# Fitting a nanobody to ribosomal protein bS16

The surface this nanobody covers runs from a helix bearing an arginine and a tyrosine, across strands with aromatic and aliphatic side chains, to loops carrying both charges. It belongs to bS16, a protein of the bacterial small ribosomal subunit. All structures and binding effects here are computed predictions, not measurements.

Target sequence: MVKIRLTRVGAKNKPAYRIVAMDSREPRDGKHLEILGFYDPKTDPATIQLKEERILYWLSQGAQPTDTVLSILKRYGVWDKFLAMKKSAKSSA

Starting nanobody: QVKLQQSGGGLVQPGGSLRLSCAASESISDGDFAGWYRQAPGNQRELVATIAGRTGTYYADSVKGRFTISRDNAKNTVYLQMNNLEPGDTAVYYCNLLKIDEDGGGYDYWGQGTQVTVSS

Backbone model:
Amino acid sequence: MVKIRLTRVGAKNKPAYRIVAMDSREPRDGKHLEILGFYDPKTDPATIQLKEERILYWLSQGAQPTDTVLSILKRYGVWDKFLAMKKSAKSSA
Amino acid sequence: QVKLQQSGGGLVQPGGSLRLSCAASESISDGDFAGWYRQAPGNQRELVATIAGRTGTYYADSVKGRFTISRDNAKNTVYLQMNNLEPGDTAVYYCNLLKIDEDGGGYDYWGQGTQVTVSS
């Protein structure tokens, strides 16, 4: 199963994070399939980068976001776009 | 368990201002997301404003330029300053804290909700 996870990068007191697609059997610091975004709270303003098209691709393939990633996707409108894509695909059947 | 205690809100005339507060029972870390959501009767809960880290703000289009989210680090408190209120801003407002742990996991915490009513 493919998961979309938030993983920490950087030193202990210098947090930064990646959003990644990875196999659910991998350890949290193991191999990832694709980098889907980046979050650095240390910059001013904080840096948040979401690769929307790639996130939507993986969601359409059945990848499951963790609750944390889901919360982030909802904040920035990506989840609503995914739901709209699903409704459009369903209605064209 | 993080507890979020909301205060502020109430009845105000159009064009008025209110300030909502949300006090967290634990320290809010730089990697956490805080936010304000609202829900009017018959509608889904919607984002109003979020702050990522200390300064990364994002606003819904409907409130941009009128509302300001901020954080007071010393008080572990998140604020929403609401200016030039309109009847369409009438809703129950919820504060939210997404705490991010060291491993990139996290959990959403929600306040109890505060009614804001804008009417003449």

Numbering is sequential along each chain, with no antibody scheme. Residues belong to the nanobody unless marked as the target's. Each variant is made from and compared with the template, the best design so far.

## 1. A34 in CDR1, D108 in CDR3

Could you tell me whether A34K+D108H is likely to hurt the interaction? Yes, predicted binding falls sharply.

In the template, D108 forms a hydrogen bond with target S71 and a salt bridge with target R75, which A34 grazes. The variant has no reliable pose. Removing a negative charge and adding a positive one near an arginine plausibly turns attraction into repulsion.

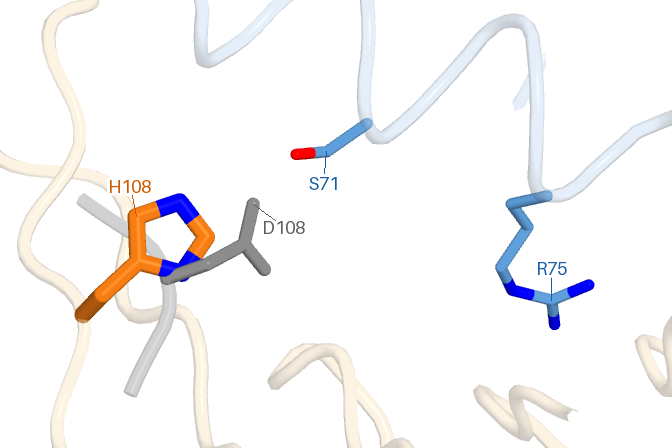
D108H beside target S71 and R75, with the old side chain gray, the new one orange and target residues blue. Each close-up shows one of several predicted models, with close polar atoms joined by dashes; the text goes by what most predictions agree on, which may be fewer bonds.

## 2. T50 in CDR2, G104 in CDR3

Would T50I+G104A be worth keeping? No, predicted binding declines.

I50 rests against target R75 and Y76 but cannot make threonine's hydrogen bond to that arginine. A104 packs against target L6, T7 and Y17, where glycine offers little contact. The extra packing may not repay the lost polar bond.

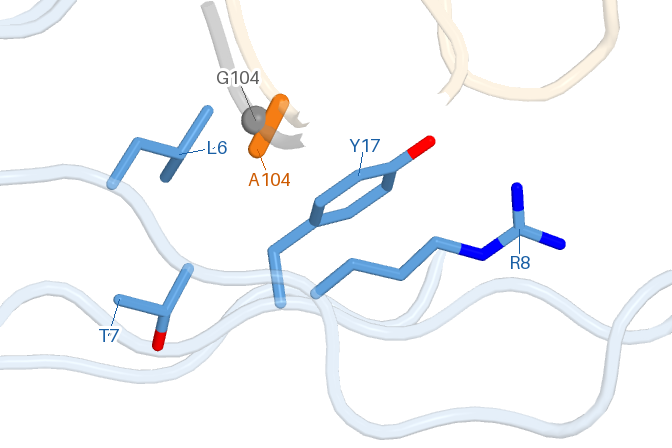
G104A with target L6, T7, R8 and Y17.

## 3. N96 and D108 in CDR3

Does N96F+D108T help or hurt? It is predicted to hurt badly.

N96 and D108 both hold target R75, by a hydrogen bond and a salt bridge respectively. Phenylalanine lacks the amide and threonine the charge, which may be why no convincing complex emerges.

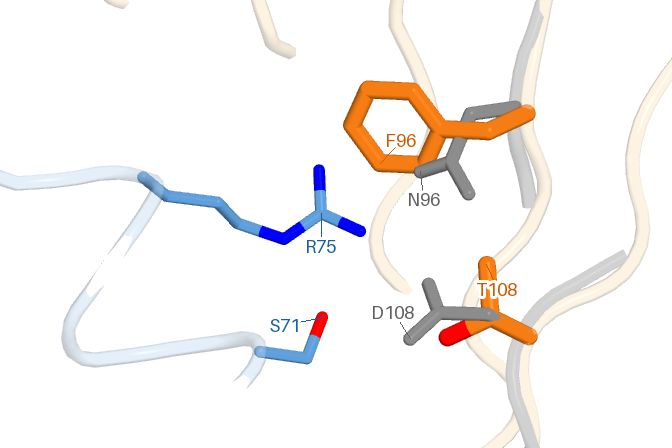
N96F+D108T laid onto the template's pose, beside target S71 and R75.

## 4. F33 in CDR1, G53 in CDR2

Is F33Y+G53T likely to weaken the interaction? Yes, the expected loss is large.

F33 nestles among target Y39, I72, R75 and Y76, while the G53 backbone hydrogen-bonds to target Y39. The variant cannot be placed with confidence. An added hydroxyl or a branched side chain could crowd this patch.

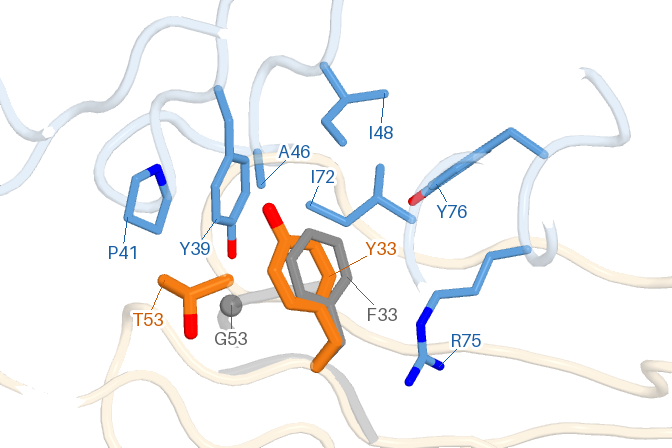
F33Y+G53T laid onto the template's pose, near target Y39, I72, R75 and Y76.

## 5. F33 in CDR1, T50 in CDR2

If we adopt F33Y+T50Y, is it worth keeping? No, computed binding declines steeply.

F33 packs against target R75 and T50 hydrogen-bonds to it, so both replacements add bulk around one arginine. Crowding is a reasonable guess, though there is no trustworthy pose to inspect.

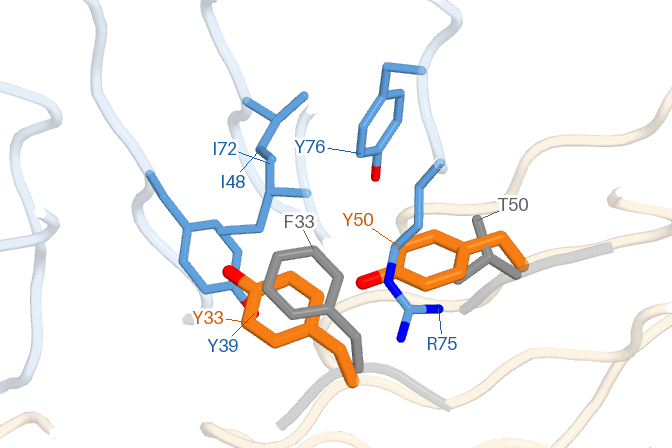
F33Y+T50Y laid onto the template's pose, near target Y39, R75 and Y76.

## 6. T50 in CDR2, N96 in CDR3

Does T50N+N96K help or hurt? It hurts greatly in the prediction.

Both original residues hydrogen-bond to target R75, and the variant finds no dependable placement. Asparagine can still accept such a bond, whereas lysine cannot and brings a like charge. That makes N96K the likelier suspect, without proving it.

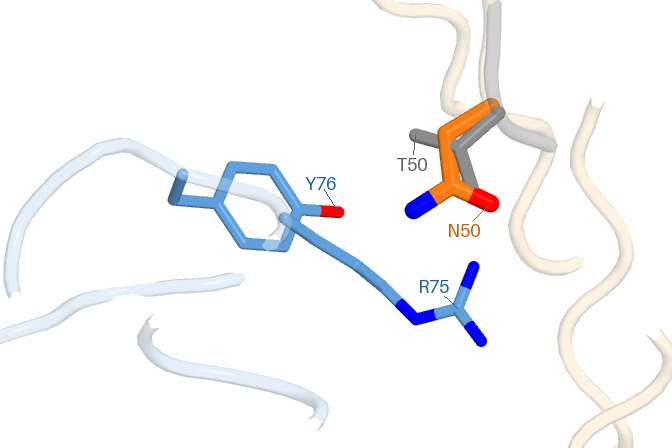
T50N laid onto the template's pose, beside target R75 and Y76.

## 7. G31 in CDR1, T50 in CDR2

Would you expect G31S+T50N to hurt the interaction? No, it is actually predicted to help.

S31 keeps the backbone hydrogen bond to target Y39 and adds packing and a hydrogen bond with target Y17. N50 hydrogen-bonds to target Y76 as well as R75, and packs against the arginine. The E102 backbone also gains a bond to target R8. Small polar groups seem to suit these tyrosines, adding partners while preserving existing ones. This variant becomes the template.

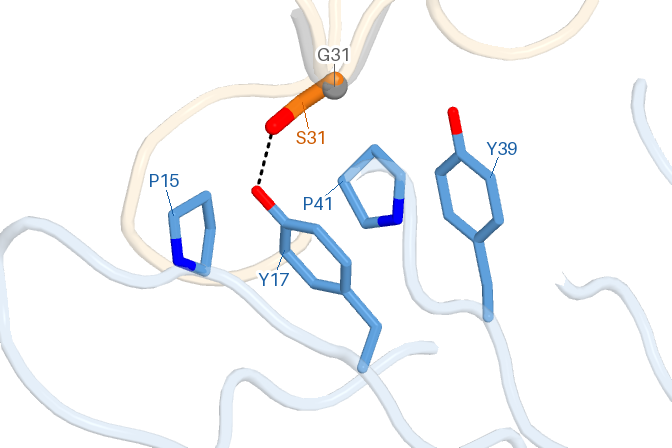
G31S with target P15, Y17, Y39 and P41.

## 8. A52 in CDR2, G105 in CDR3

Is A52I+G105S worth adopting? No, predicted binding drops a long way.

I52 retains alanine's packing against target Y39 and reaches target A46, while position 105 stays peripheral. Although S31 gains contact with target P41, it loses its bond to target Y17. L98 and D103 also lose packing against target S71 and R28, respectively. The larger isoleucine may push the nanobody out of alignment.

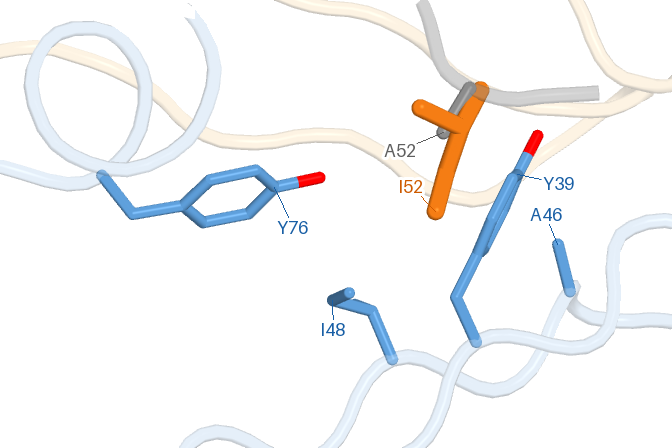
A52I with target Y39, A46, I48 and Y76.

## 9. T55 in CDR2, G106 in CDR3

Does T55V+G106N help or hurt? It is expected to hurt severely.

T55 hydrogen-bonds to target D44, and the G106 backbone to target T68. The variant yields no credible pose. Valine has threonine's shape without its hydroxyl, and asparagine may disfavor a backbone conformation that glycine allows.

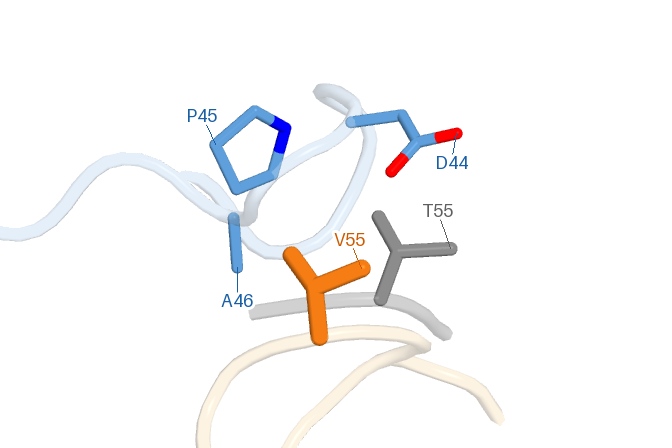
T55V with target D44, P45 and A46.

## 10. N50 and Y58 in CDR2

Can you say whether N50T+Y58K is likely to hurt? No, predicted binding improves.

Restoring T50 keeps a hydrogen bond to target R75 but gives up asparagine's additional contacts. Y58 only brushes that arginine in the template, whereas K58 lies against target Y76, and A52 gains packing with target I48. Lysine's flexible hydrocarbon stem may fit well along the target's tyrosine ring. Both replacements enter the template, alongside S31.

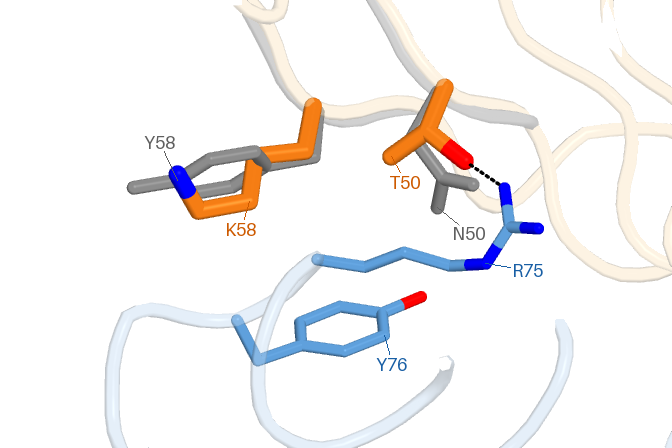
N50T+Y58K with target R75 and Y76.

## 11. F33 in CDR1, G104 in CDR3

Would you keep F33M+G104Y for binding purposes? No, modelled binding declines.

M33 still meets target Y39, I72 and R75 but loses target I48 and Y76. Unlike glycine, Y104 packs against target R5 and R28 and hydrogen-bonds to the latter's backbone, while D103 loses its packing there. The new tyrosine may be competing with its own neighbor.

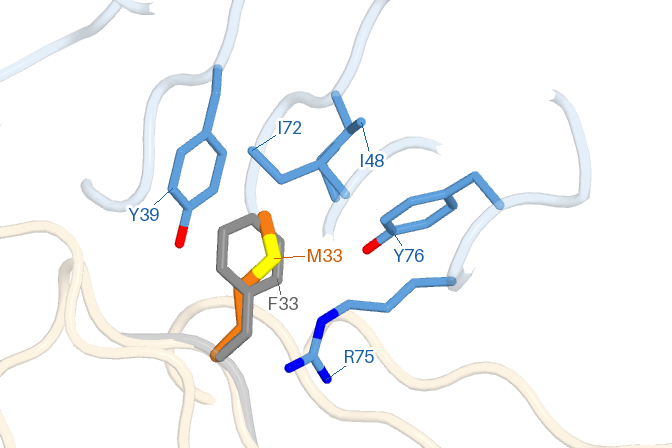
F33M with target Y39, I48, I72, R75 and Y76.

## 12. A34 in CDR1, D103 in CDR3

Does A34Y+D103Q help or hurt? It hurts predicted binding.

Y34, like alanine, hardly reaches target R75. Q103 keeps the packing against target R28 but trades a salt bridge for a backbone hydrogen bond, probably a poor exchange beside a positive charge.

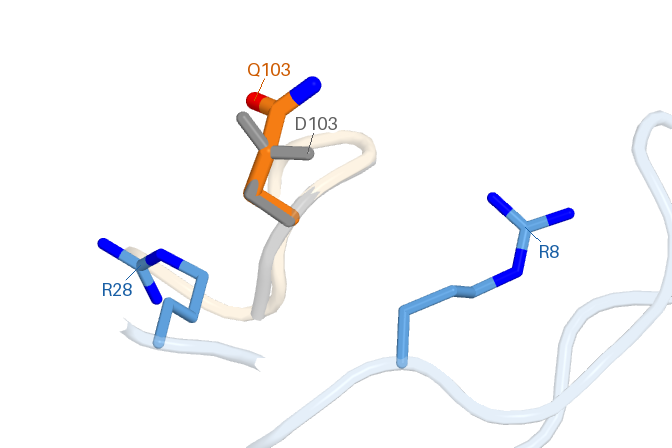
D103Q with target R8 and R28.

## 13. A52 and G56 in CDR2

Is A52I+G56E likely to damage the interaction? Yes, the computed loss is heavy.

I52 stays against target Y39 but exchanges target I48 for A46 and Y76. Position 56 only skims target P45 and A46, before and after. D30 and D101 gain backbone hydrogen bonds, yet S31 loses its whole hold on target Y17. Both A52I variants thus break the same serine bond, suggesting that bulk here disturbs CDR1.

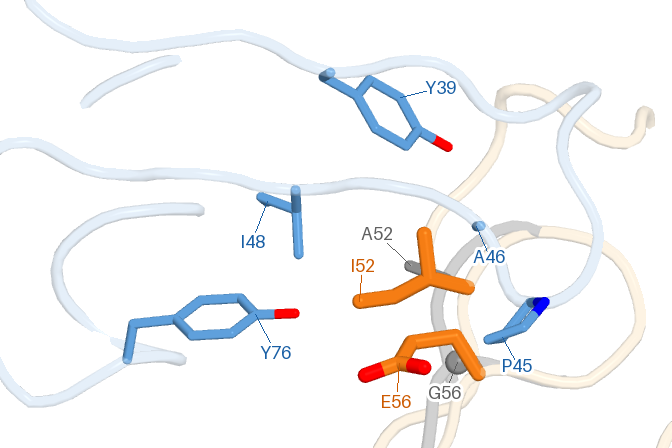
A52I+G56E with target Y39, P45, A46, I48 and Y76.

## 14. G53 in CDR2, G105 in CDR3

Would G53E+G105N be worth carrying forward? No, predicted binding is far poorer.

G53 now only grazes target Y39, P41 and A46, as G105 does target T68. Such light contacts do not explain the variant's lack of a reliable pose. Perhaps the loops need glycine's small size or flexibility.

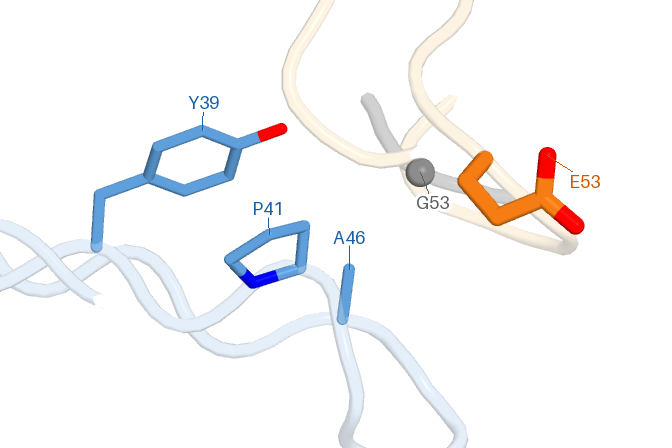
G53E with target Y39, P41 and A46.

## 15. G35 in CDR1, E102 in CDR3

Does G35M+E102N help or hurt? It is predicted to hurt a great deal.

M35 turns a faint contact with target R75 into packing, but T50 loses its hydrogen bond to that arginine. T55 gains packing against target D44, and position 102 remains marginal to target R8. Methionine may intrude on the arginine's polar partners.

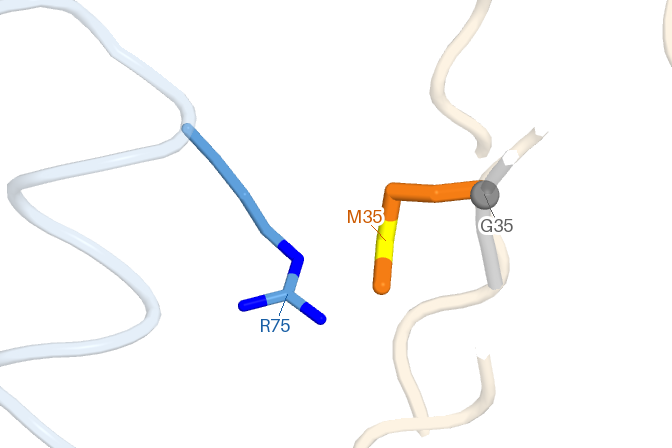
G35M beside target R75.

## 16. I100 and G106 in CDR3

Do you think I100L+G106Y hurts the interaction? Yes, modelled binding suffers greatly.

L100 preserves packing against target L6 and Y17 and adds target Y39. Y106 loses glycine's backbone bond to target T68 and finds no lasting partner, while A52 parts from target I48. The glycine replacement looks the more costly.

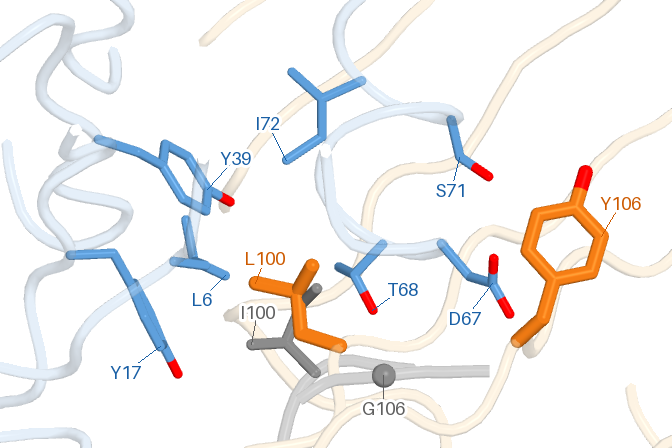
I100L+G106Y near target L6, Y17, Y39 and T68.

## 17. A52 and K58 in CDR2

If we try A52K+K58R, should we keep it? No, expected binding falls steeply.

A52 fits against target Y39 and I48, and K58 against target Y76. The variant's placement is uncertain. Arginine preserves the charge at 58, so a long, charged lysine in alanine's small hydrophobic space seems the likelier problem.

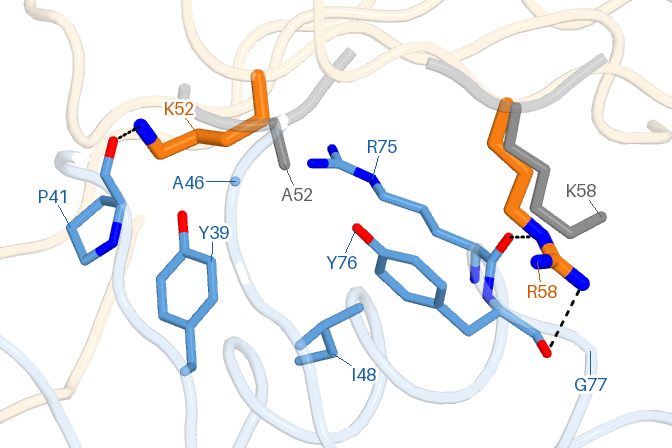
A52K+K58R near target Y39, I48, R75 and Y76.

## 18. S31 in CDR1, T55 in CDR2

Does S31I+T55D help or hurt? It hurts badly, by prediction.

I31 loses serine's bonds to target Y17 and Y39. D55 packs against target P45 but puts a negative charge beside target D44, probably repelling a former hydrogen-bond partner. A52 and L98 also lose packing, and new contacts from D32 and I100 apparently fail to compensate.

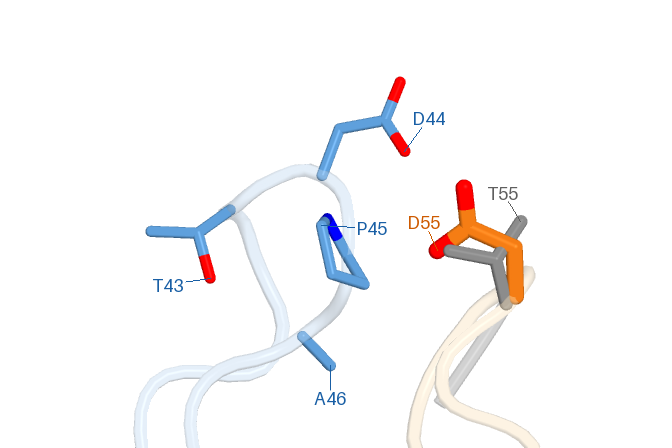
T55D with target T43, D44, P45 and A46.

## 19. F33 in CDR1, E102 in CDR3

Could you tell me whether F33M+E102G is likely to hurt? No, predicted binding stays about the same, and the template stands.

M33 again loses target I48 and Y76. Position 102 scarcely meets target R8 either way, but D101 gains a backbone hydrogen bond to target Y17. Either methionine costs little, or that new bond offsets the loss.

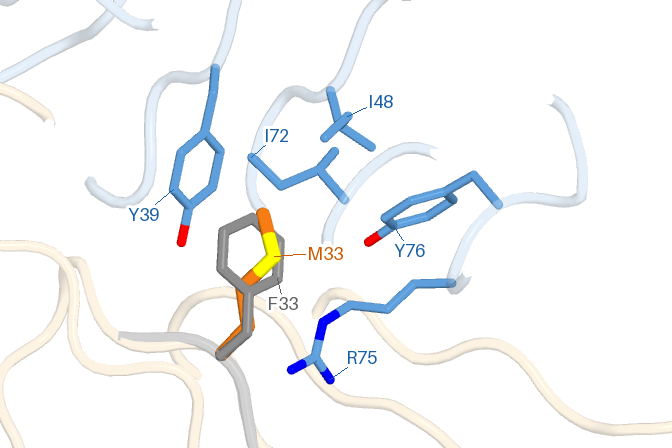
F33M among target Y39, I48, I72, R75 and Y76.

## What this target wants

The best design is variant 10, which differs from the start by G31S+Y58K and is predicted to bind far better, with a confidently modelled interface.

Final sequence: QVKLQQSGGGLVQPGGSLRLSCAASESISDSDFAGWYRQAPGNQRELVATIAGRTGTKYADSVKGRFTISRDNAKNTVYLQMNNLEPGDTAVYYCNLLKIDEDGGGYDYWGQGTQVTVSS

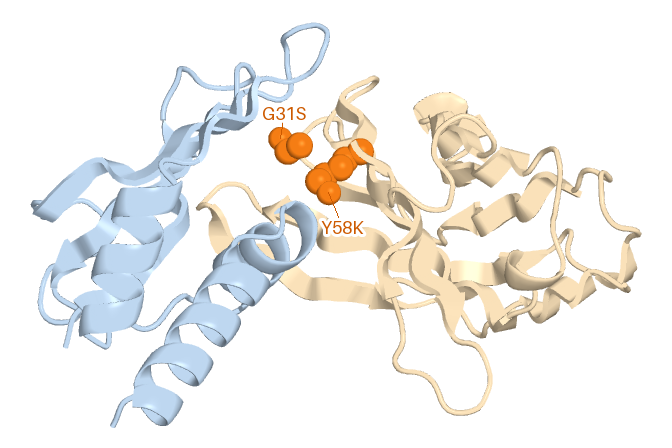
The final complex, with the target pale blue, the nanobody pale orange and the side chains that differ from the start as orange spheres.

Because the replacements come in pairs, preferences at single positions remain inferences. The predictions favor surrounding target R75 with oxygen-bearing partners: threonine or asparagine at 50, N96 and the acidic D108, with L47 and L98 packing alongside. They also favor an acid at 103 for target R28, and a neutral hydroxyl at 55 for target D44.

On the aromatic and aliphatic surface, they favor a large nonpolar residue at 33, a small one at 52, and an aliphatic one at 100 against target L6 and Y17. Serine at 31 suits target Y17, lysine at 58 suits target Y76, and glycine at 106 offers its backbone to target T68.

The predictions argue against positive charge at 34 or 96, negative charge at 55, and added bulk at 35, 52, 53 or 106. Above all, they favor new contacts that leave the core hydrogen bonds and salt bridges intact.